Side-chain replacements in a minibinder against Candida albicans PIK1a

Our target is the PIK helical domain of phosphatidylinositol 4-kinase PIK1a from Candida albicans.

Target sequence: MPVAPHELRDTIKSRDLGLFQCIDLLKQHNDNIGVHHQLVQKLYSYSYDELEFFIPQFIQLLVNFETDSMALEDFLLHYCNQFPHFSLIVFWYLQAFLFELRNEPKSYSFQTVRKFINKL

Starting binder: NNEFMANFTPGNFDDLVQEFYDQLRGIETIEEKVLFVFEFMDKVIEIIVNVKSPEVKPRLIDFYRKMRAMGGEFHEEFKEEMRNQ

Predicted complex (target, then binder):
Amino acid sequence: MPVAPHELRDTIKSRDLGLFQCIDLLKQHNDNIGVHHQLVQKLYSYSYDELEFFIPQFIQLLVNFETDSMALEDFLLHYCNQFPHFSLIVFWYLQAFLFELRNEPKSYSFQTVRKFINKL
Amino acid sequence: NNEFMANFTPGNFDDLVQEFYDQLRGIETIEEKVLFVFEFMDKVIEIIVNVKSPEVKPRLIDFYRKMRAMGGEFHEEFKEEMRNQ
């Protein structure tokens, strides 16, 4: 969905912004640090059960969509530090990435996974 | 494109589901299946966000939920394989 800059800010602030749209916008704007930060701040507003359901997509965003923003990484670490179950889910999904990418150790994705696991 | 996704039809949905299973059938390793499912789920999210049809959108969301469950099952299988290493 094409969104003008002022429409994007209104969309991010909307109480009706669902996780599907939030994730899609994070992907579309992964190169815009300000927008990325605002969208990640919205993630904290969702319930634990909603966030747990979408862990695979958060990891996909972290690993395969390069950004200069630390916001998504900090969000995931926050929930991993608070909730042992969340951390175990994240850890094992990252192990699947690490294993699949084991022959591409210089890739952005492999290095991102390895670095993030070390912070868990 | 956004116009294609906005006008996503029941036939397009059937084709999408067939594409998923056709591609999944060609994958040999469990870890690759897990990552494929997550990647395909990204594609479906983009469609869910853009589709206008009130009839097709719930079917897409239901399909997304089914893929999430299937990905979870593959992930448990991955963990079992690693444990038996």
């Amino acid at each position: 969905m094409p969104v003008a800059p002022h429409e994007l800010r209104d969309t991010i602030k909307s109480r009706d912004l669902g996780l599907f749209q939030c994730i899609d916008l994070l992907k579309q704007h992964n190169d815009n640090i300000g927008v990325h930060h605002q969208l990640v701040q919205k993630l904290y507003s969702y319930s634990y059960d909603e966030l747990e359901f979408f862990i695979p997509q958060f990891i996909q965003l972290l690993v395969n969509f390069e950004t200069d923003s630390m916001a998504l990484e900090d969000f995931l670490l926050h929930y991993c530090n608070q909730f042992p179950h969340f951390s175990l889910i994240v850890f094992w999904y990252l192990q699947a990435f690490l294993f699949e990418l084991r022959n591409e150790p210089k890739s952005y994705s492999f290095q991102t996974v390895r670095k993030f696991i070390n912070k868990l | 494109n956004n116009e294609f996704m906005a006008n996503f039809t029941p036939g397009n949905f059937d084709d999408l589901v067939q594409e998923f299973y056709d591609q999944l059938r060609g994958i040999e390793t469990i870890e690759e299946k897990v990552l494929f499912v997550f990647e395909f789920m990204d594609k479906v999210i983009e469609i869910i966000v853009n589709v206008k049809s009130p009839e097709v959108k719930p079917r897409l969301i239901d399909f997304y939920r089914k893929m999430r469950a299937m990905g979870g099952e593959f992930h448990e299988e991955f963990k079992e394989e690693m444990r038996n290493q």

Nothing here has been measured; the structures and outcomes all come from computational prediction.

We begin with I48W+R68D, which our calculations indicate strongly disfavors complex formation. In the starting binder, Ile48 rests against target Phe20, while binder Arg68 hydrogen-bonds to the backbone of target Glu52 and Phe53. Tryptophan may be too bulky, and aspartate cannot donate those bonds, but the candidate has no reliable placement from which to judge. We keep the starting design.

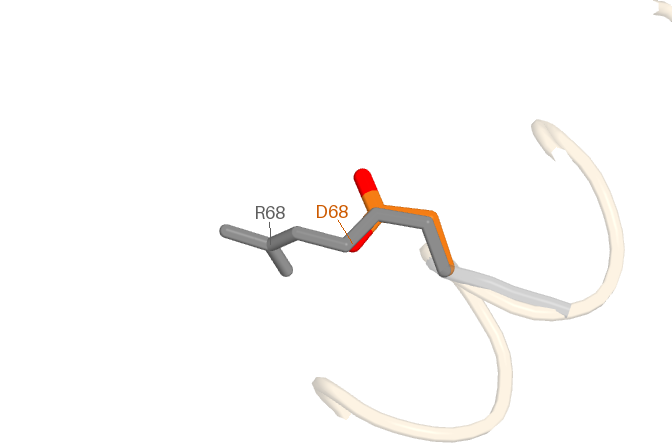
R68D, with the old binder laid onto the new pose; in close-ups the old side chain is gray, the new one orange, and target residues, where drawn, blue. These views use one predicted model apiece and draw its polar contacts as dashes; a bond that most other predictions lack is treated as absent in the text.

Should we make P10L+F38A, recognition of the target is predicted to continue essentially unaltered. Binder position 10 stays out of the interface. At 38, alanine gives up the ring's contacts with target Pro56 and Tyr93 and meets Gln60 instead. Elsewhere, some hydrogen bonds disappear, perhaps offset by a new salt bridge from binder Glu46 to target Lys27. We set this pair aside.

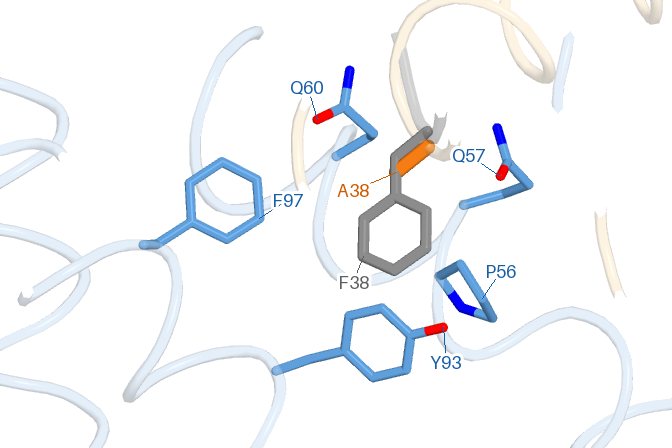
F38A, with target Pro56, Gln57, Gln60, Tyr93 and Phe97.

For N2S+L35F, the predicted verdict is worsened binding. Binder position 2 lets go of target Met1. Phenylalanine at 35 keeps leucine's contacts with target Phe97 and Glu100 but loses Ala96, and binder Asp42 trades its hydrogen bonds to target Gln57 and Gln60 for a salt bridge with Lys27. The ring may shift the helix, though we cannot separate the replacements. Neither is kept.

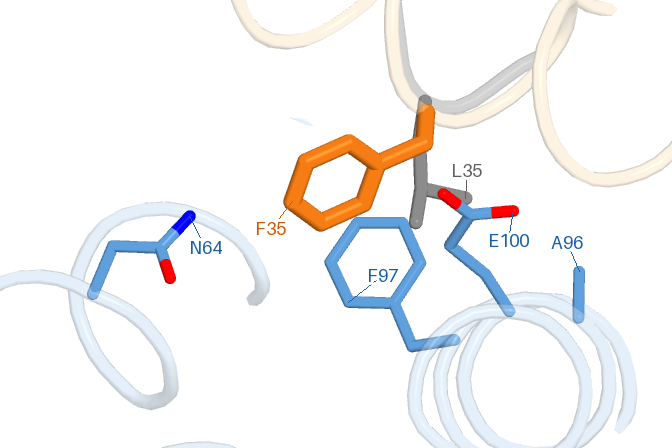
L35F, with target Ala96, Phe97 and Glu100.

Under V34D+H75F, the interface is expected to become far weaker. Both original residues lie against target Tyr93, and binder His75 also hydrogen-bonds to the backbone of target Trp92 and Tyr93. No dependable complex emerges, so we can only suspect the cost of burying an aspartate or fitting a larger ring. The starting design stands.

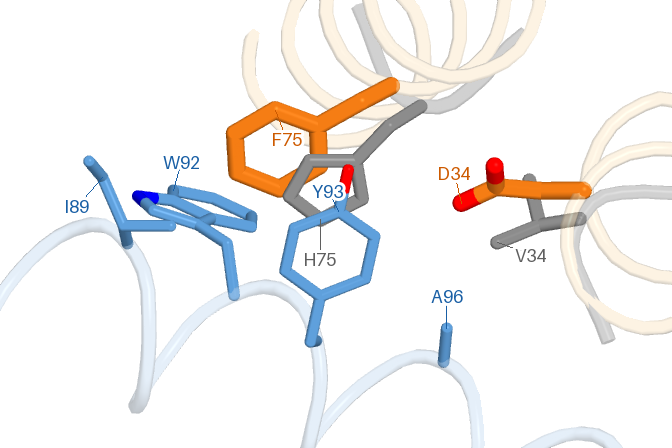
V34D+H75F, with target Ile89, Trp92, Tyr93 and Ala96.

Relative to the best design so far, N50R gives a better predicted binder. Asparagine only grazes target Met1, whereas the longer, positively charged arginine forms a salt bridge with target Asp24. This replacement comes alone, so it earns the credit, and the charge pair is the likely reason. We carry it forward.

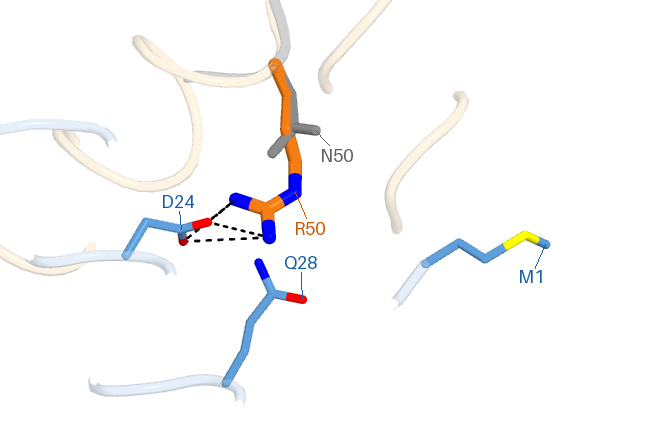
N50R, with target Met1, Asp24 and Gln28.

Following N2D+M41Q, the binder is predicted to bind about as strongly as before. Its position 2 merely brushes the start of the target chain, and glutamine at 41 sits against target Gln57 as methionine does. Their similar length may be enough to preserve that fit. We keep neither replacement.

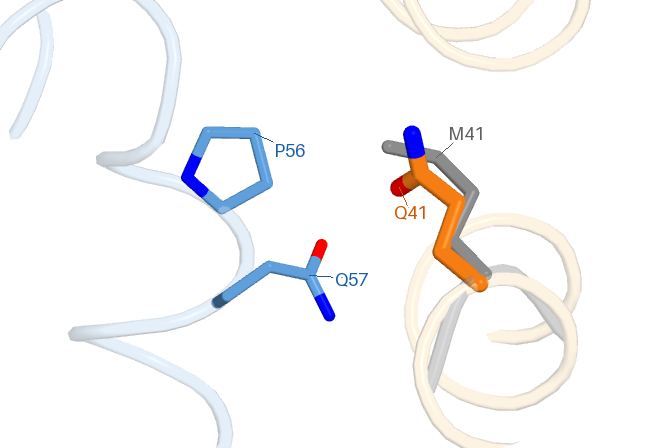
M41Q, with target Pro56 and Gln57.

Our calculations indicate that R65K+R68H favors complex formation. Binder position 65 only skims target Phe53 either way. Histidine at 68 still lies against that residue and hydrogen-bonds to its backbone, but drops arginine's contacts with target Glu52 and Pro56. The contacts do not explain the gain. Both replacements go forward.

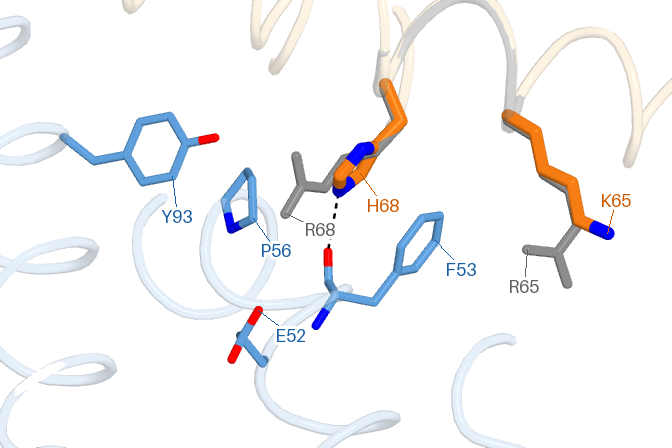
R65K+R68H, with target Glu52, Phe53, Pro56 and Tyr93.

Should we make I45Y+K79F, recognition is predicted to deteriorate sharply. Binder Ile45 nestles among target Phe20, Ile23 and Gln57, and binder Lys79 lies along target Trp92. Tyrosine may overfill the space that isoleucine occupies, but the candidate cannot be placed with confidence, and either replacement could be responsible. We discard both.

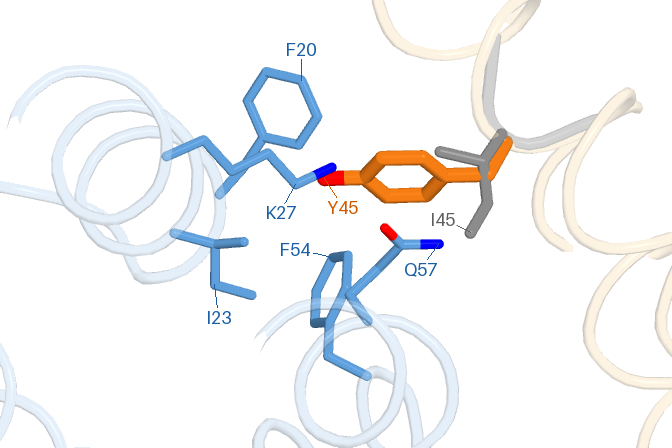
I45Y, with the old binder laid onto the new pose and target Phe20, Ile23, Lys27, Phe54 and Gln57.

For E31A+F38A, the computed verdict is slightly improved binding. Alanine at 31 still touches target Phe99 and Glu100 and removes a negative charge beside the latter, at the price of a salt bridge with target Arg102. Binder Ala38 meets target Gln60, and its backbone hydrogen-bonds to target Gln57. Since F38A appears earlier in a neutral pair, relief of repulsion is a plausible, unproven explanation. We adopt both.

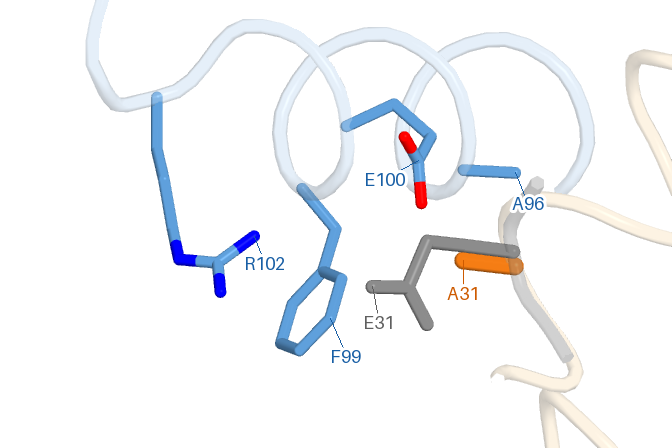
E31A, with target Ala96, Phe99, Glu100 and Arg102.

Under I30P+E32R, the modelled interface becomes neither stronger nor weaker. Binder position 30 has no lasting contact with the target, while arginine at 32 turns a like-charge encounter with target Glu100 into a salt bridge. That looks attractive, but binder Met82 also loses touch with target Trp92, which may offset it. The pair is not retained.

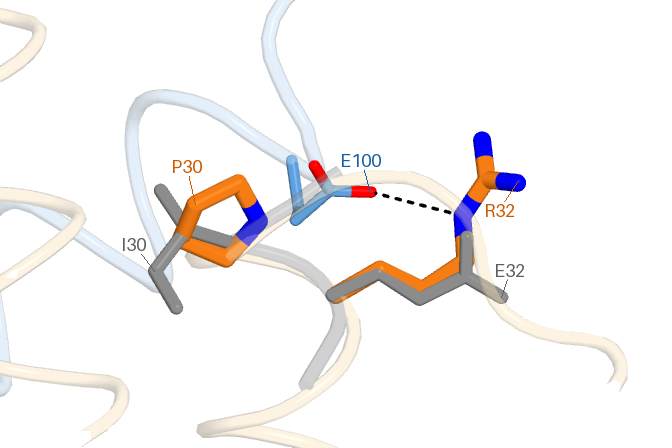
I30P+E32R, with target Glu100.

Compared with the best design so far, D42T+H75M makes a better binder in the predictions. Threonine at 42 keeps the hydrogen bond to target Gln57 without carrying a charge, and binder Tyr64 gains a bond to the same glutamine. Methionine at 75 gives up a hydrogen bond to the target backbone but stays against target Trp92 and Tyr93. Both new side chains may be easier to bury, and they go forward together.

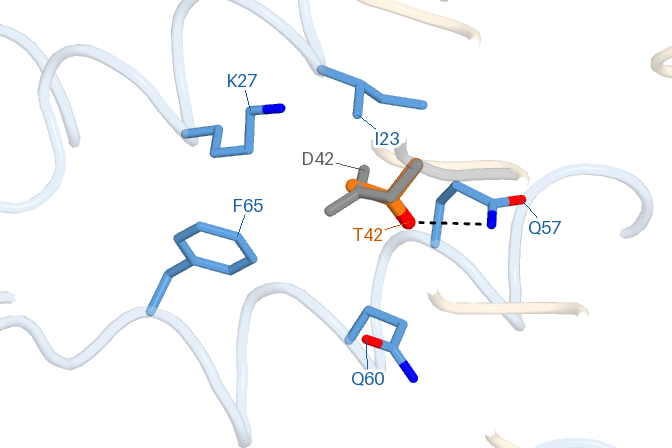
D42T, with target Ile23, Lys27, Gln57, Gln60 and Phe65.

Following E32R alone, predicted binding is about as strong as before. Arginine lies against target Glu100, removing the like-charge pairing but forming no salt bridge this time. Charge at binder position 32 seems to matter little, possibly because water screens it. We keep the glutamate.

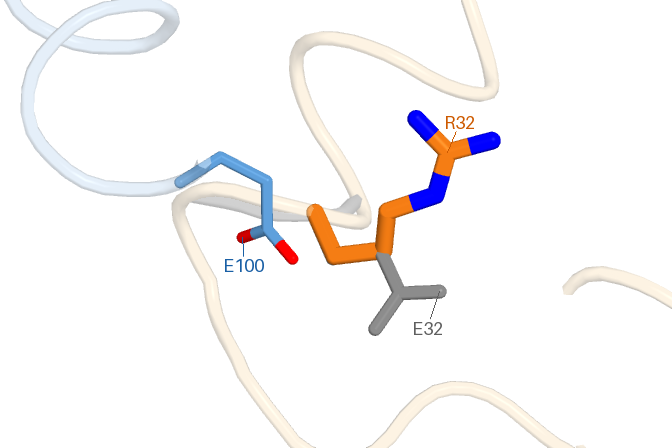
E32R, with target Glu100.

Our calculations indicate that E32R+K57R is neutral toward complex formation. Here binder Arg32 does form the salt bridge with target Glu100, while binder position 57 stays clear of the interface. So a new salt bridge need not mean a better design, and we take neither replacement.

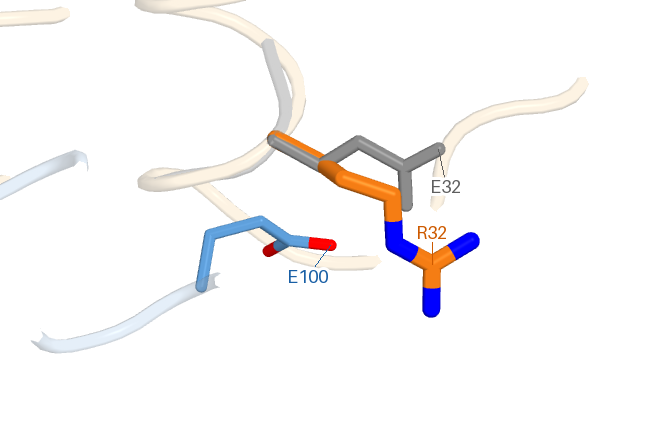
E32R in this candidate, with target Glu100.

Should we introduce I30P+E46P, recognition is expected to stay much the same. Binder position 30 again remains uninvolved. Binder Glu46 is attracted to target Lys27 but also sits near the negative target Asp24. Proline removes both charge interactions and rests against that aspartate, so the effects may cancel. The best design so far is unchanged.

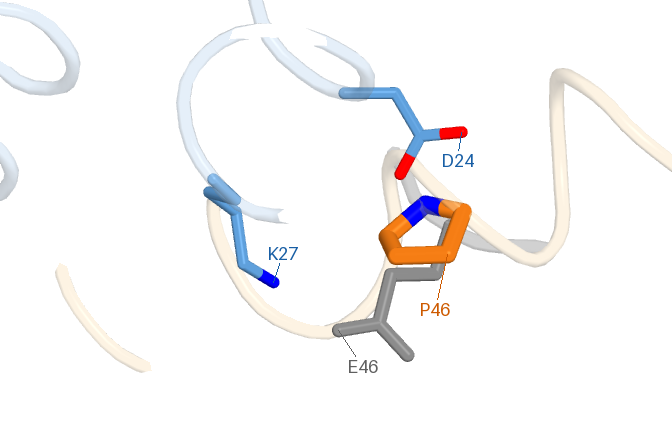
E46P, with target Asp24 and Lys27.

For E39N+V49N, the verdict is that predicted binding holds steady. Binder position 39 remains at the fringe, near target Gln60. Asparagine at 49 keeps valine's contacts with target Phe20 and Gln21, loses Asp24, and adds a hydrogen bond to the target's Phe20 backbone. It looks like an even trade, and we leave it.

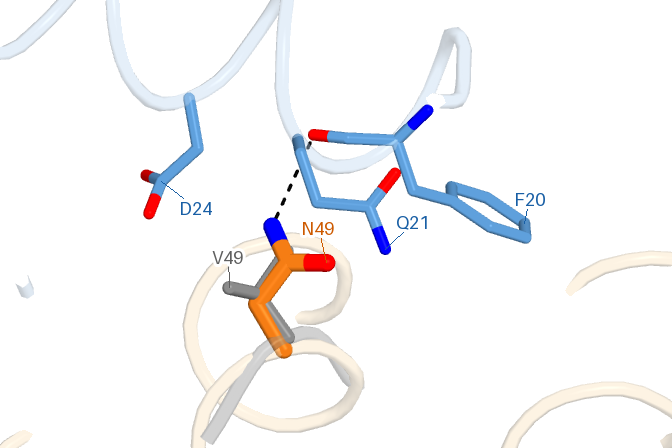
V49N, with target Phe20, Gln21 and Asp24.

Under E32R+E46P, the interface is predicted to become slightly stronger. The binder sheds a glutamate near target Glu100 and another near target Asp24, while sacrificing its salt bridge to target Lys27. Reduced repulsion may add up, although neither replacement helps in its earlier candidates, so we should read this small gain cautiously. Both are carried forward.

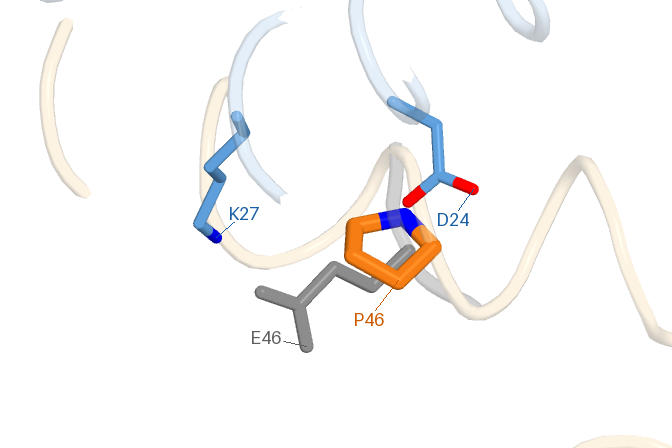
E46P in this candidate, with target Asp24 and Lys27.

Relative to the best design so far, K43E+R50H gives an equivalent predicted binder. Histidine at 50 loses the salt bridge to target Asp24, while glutamate at 43 gains one with target Lys27. One charge pair may be standing in for the other. We adopt neither.

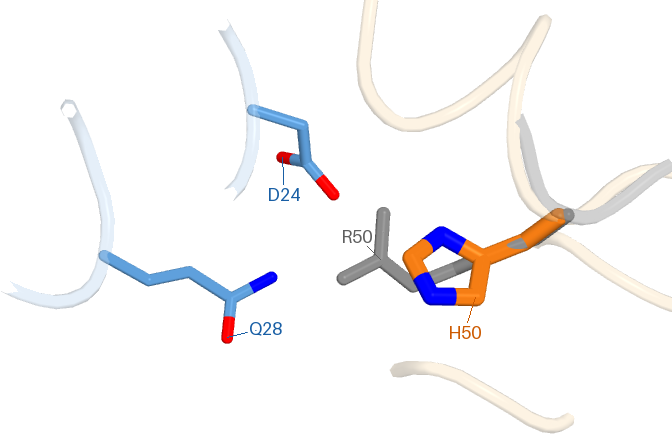
R50H, with target Asp24 and Gln28.

Following A38S+E39Q, the binder is expected to hold the target about as strongly as before. Serine at 38 adds a hydrogen bond to target Gln60, which binder position 39 still hardly reaches. Meanwhile binder Thr29 and Ala31 lose their contacts with target Glu100, perhaps cancelling the benefit. We set the pair aside.

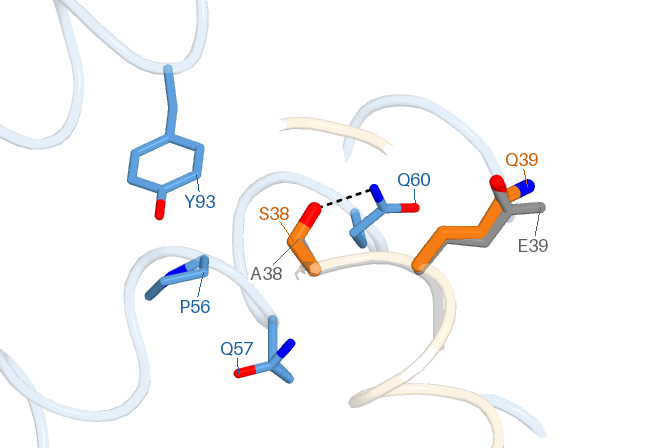
A38S+E39Q, with target Pro56, Gln57, Gln60 and Tyr93.

The best design overall therefore carries E31A+E32R+F38A+D42T+E46P+N50R+R65K+R68H+H75M. It ranks far above the start in the predictions, with a confidently modelled interface.

Its sequence: NNEFMANFTPGNFDDLVQEFYDQLRGIETIARKVLFVAEFMTKVIPIIVRVKSPEVKPRLIDFYKKMHAMGGEFMEEFKEEMRNQ

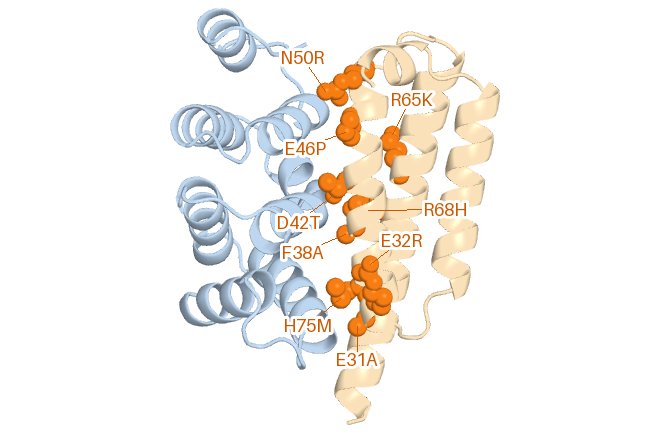
The whole final complex, with the target pale blue, the binder pale orange, and side chains that differ from the start as orange spheres.

So what does this target want? The predictions favor two hydrophobic clusters on the binder's third and fourth helices. Binder Ile45, Ile48, Val49 and Tyr64 surround target Phe20, while binder Val34, Leu35, Met75, Phe78 and Met82 cover the target helix from Trp92 to Glu100. Between them, the favored binder has a small residue at 38 and an uncharged hydrogen-bonding one at 42, both facing target Gln57, and a donor at 68 for the backbone of target Phe53. Arginine at binder position 50, paired with target Asp24, is the only gain traced to a single replacement.

The predictions lean mildly against acidic side chains beside target Asp24 and Glu100. They also caution against larger aromatic residues at binder positions 35, 45, 48, 75 and 79, and against aspartate at 34 or 68, though each of those warnings comes from a pair of replacements whose effects we cannot separate.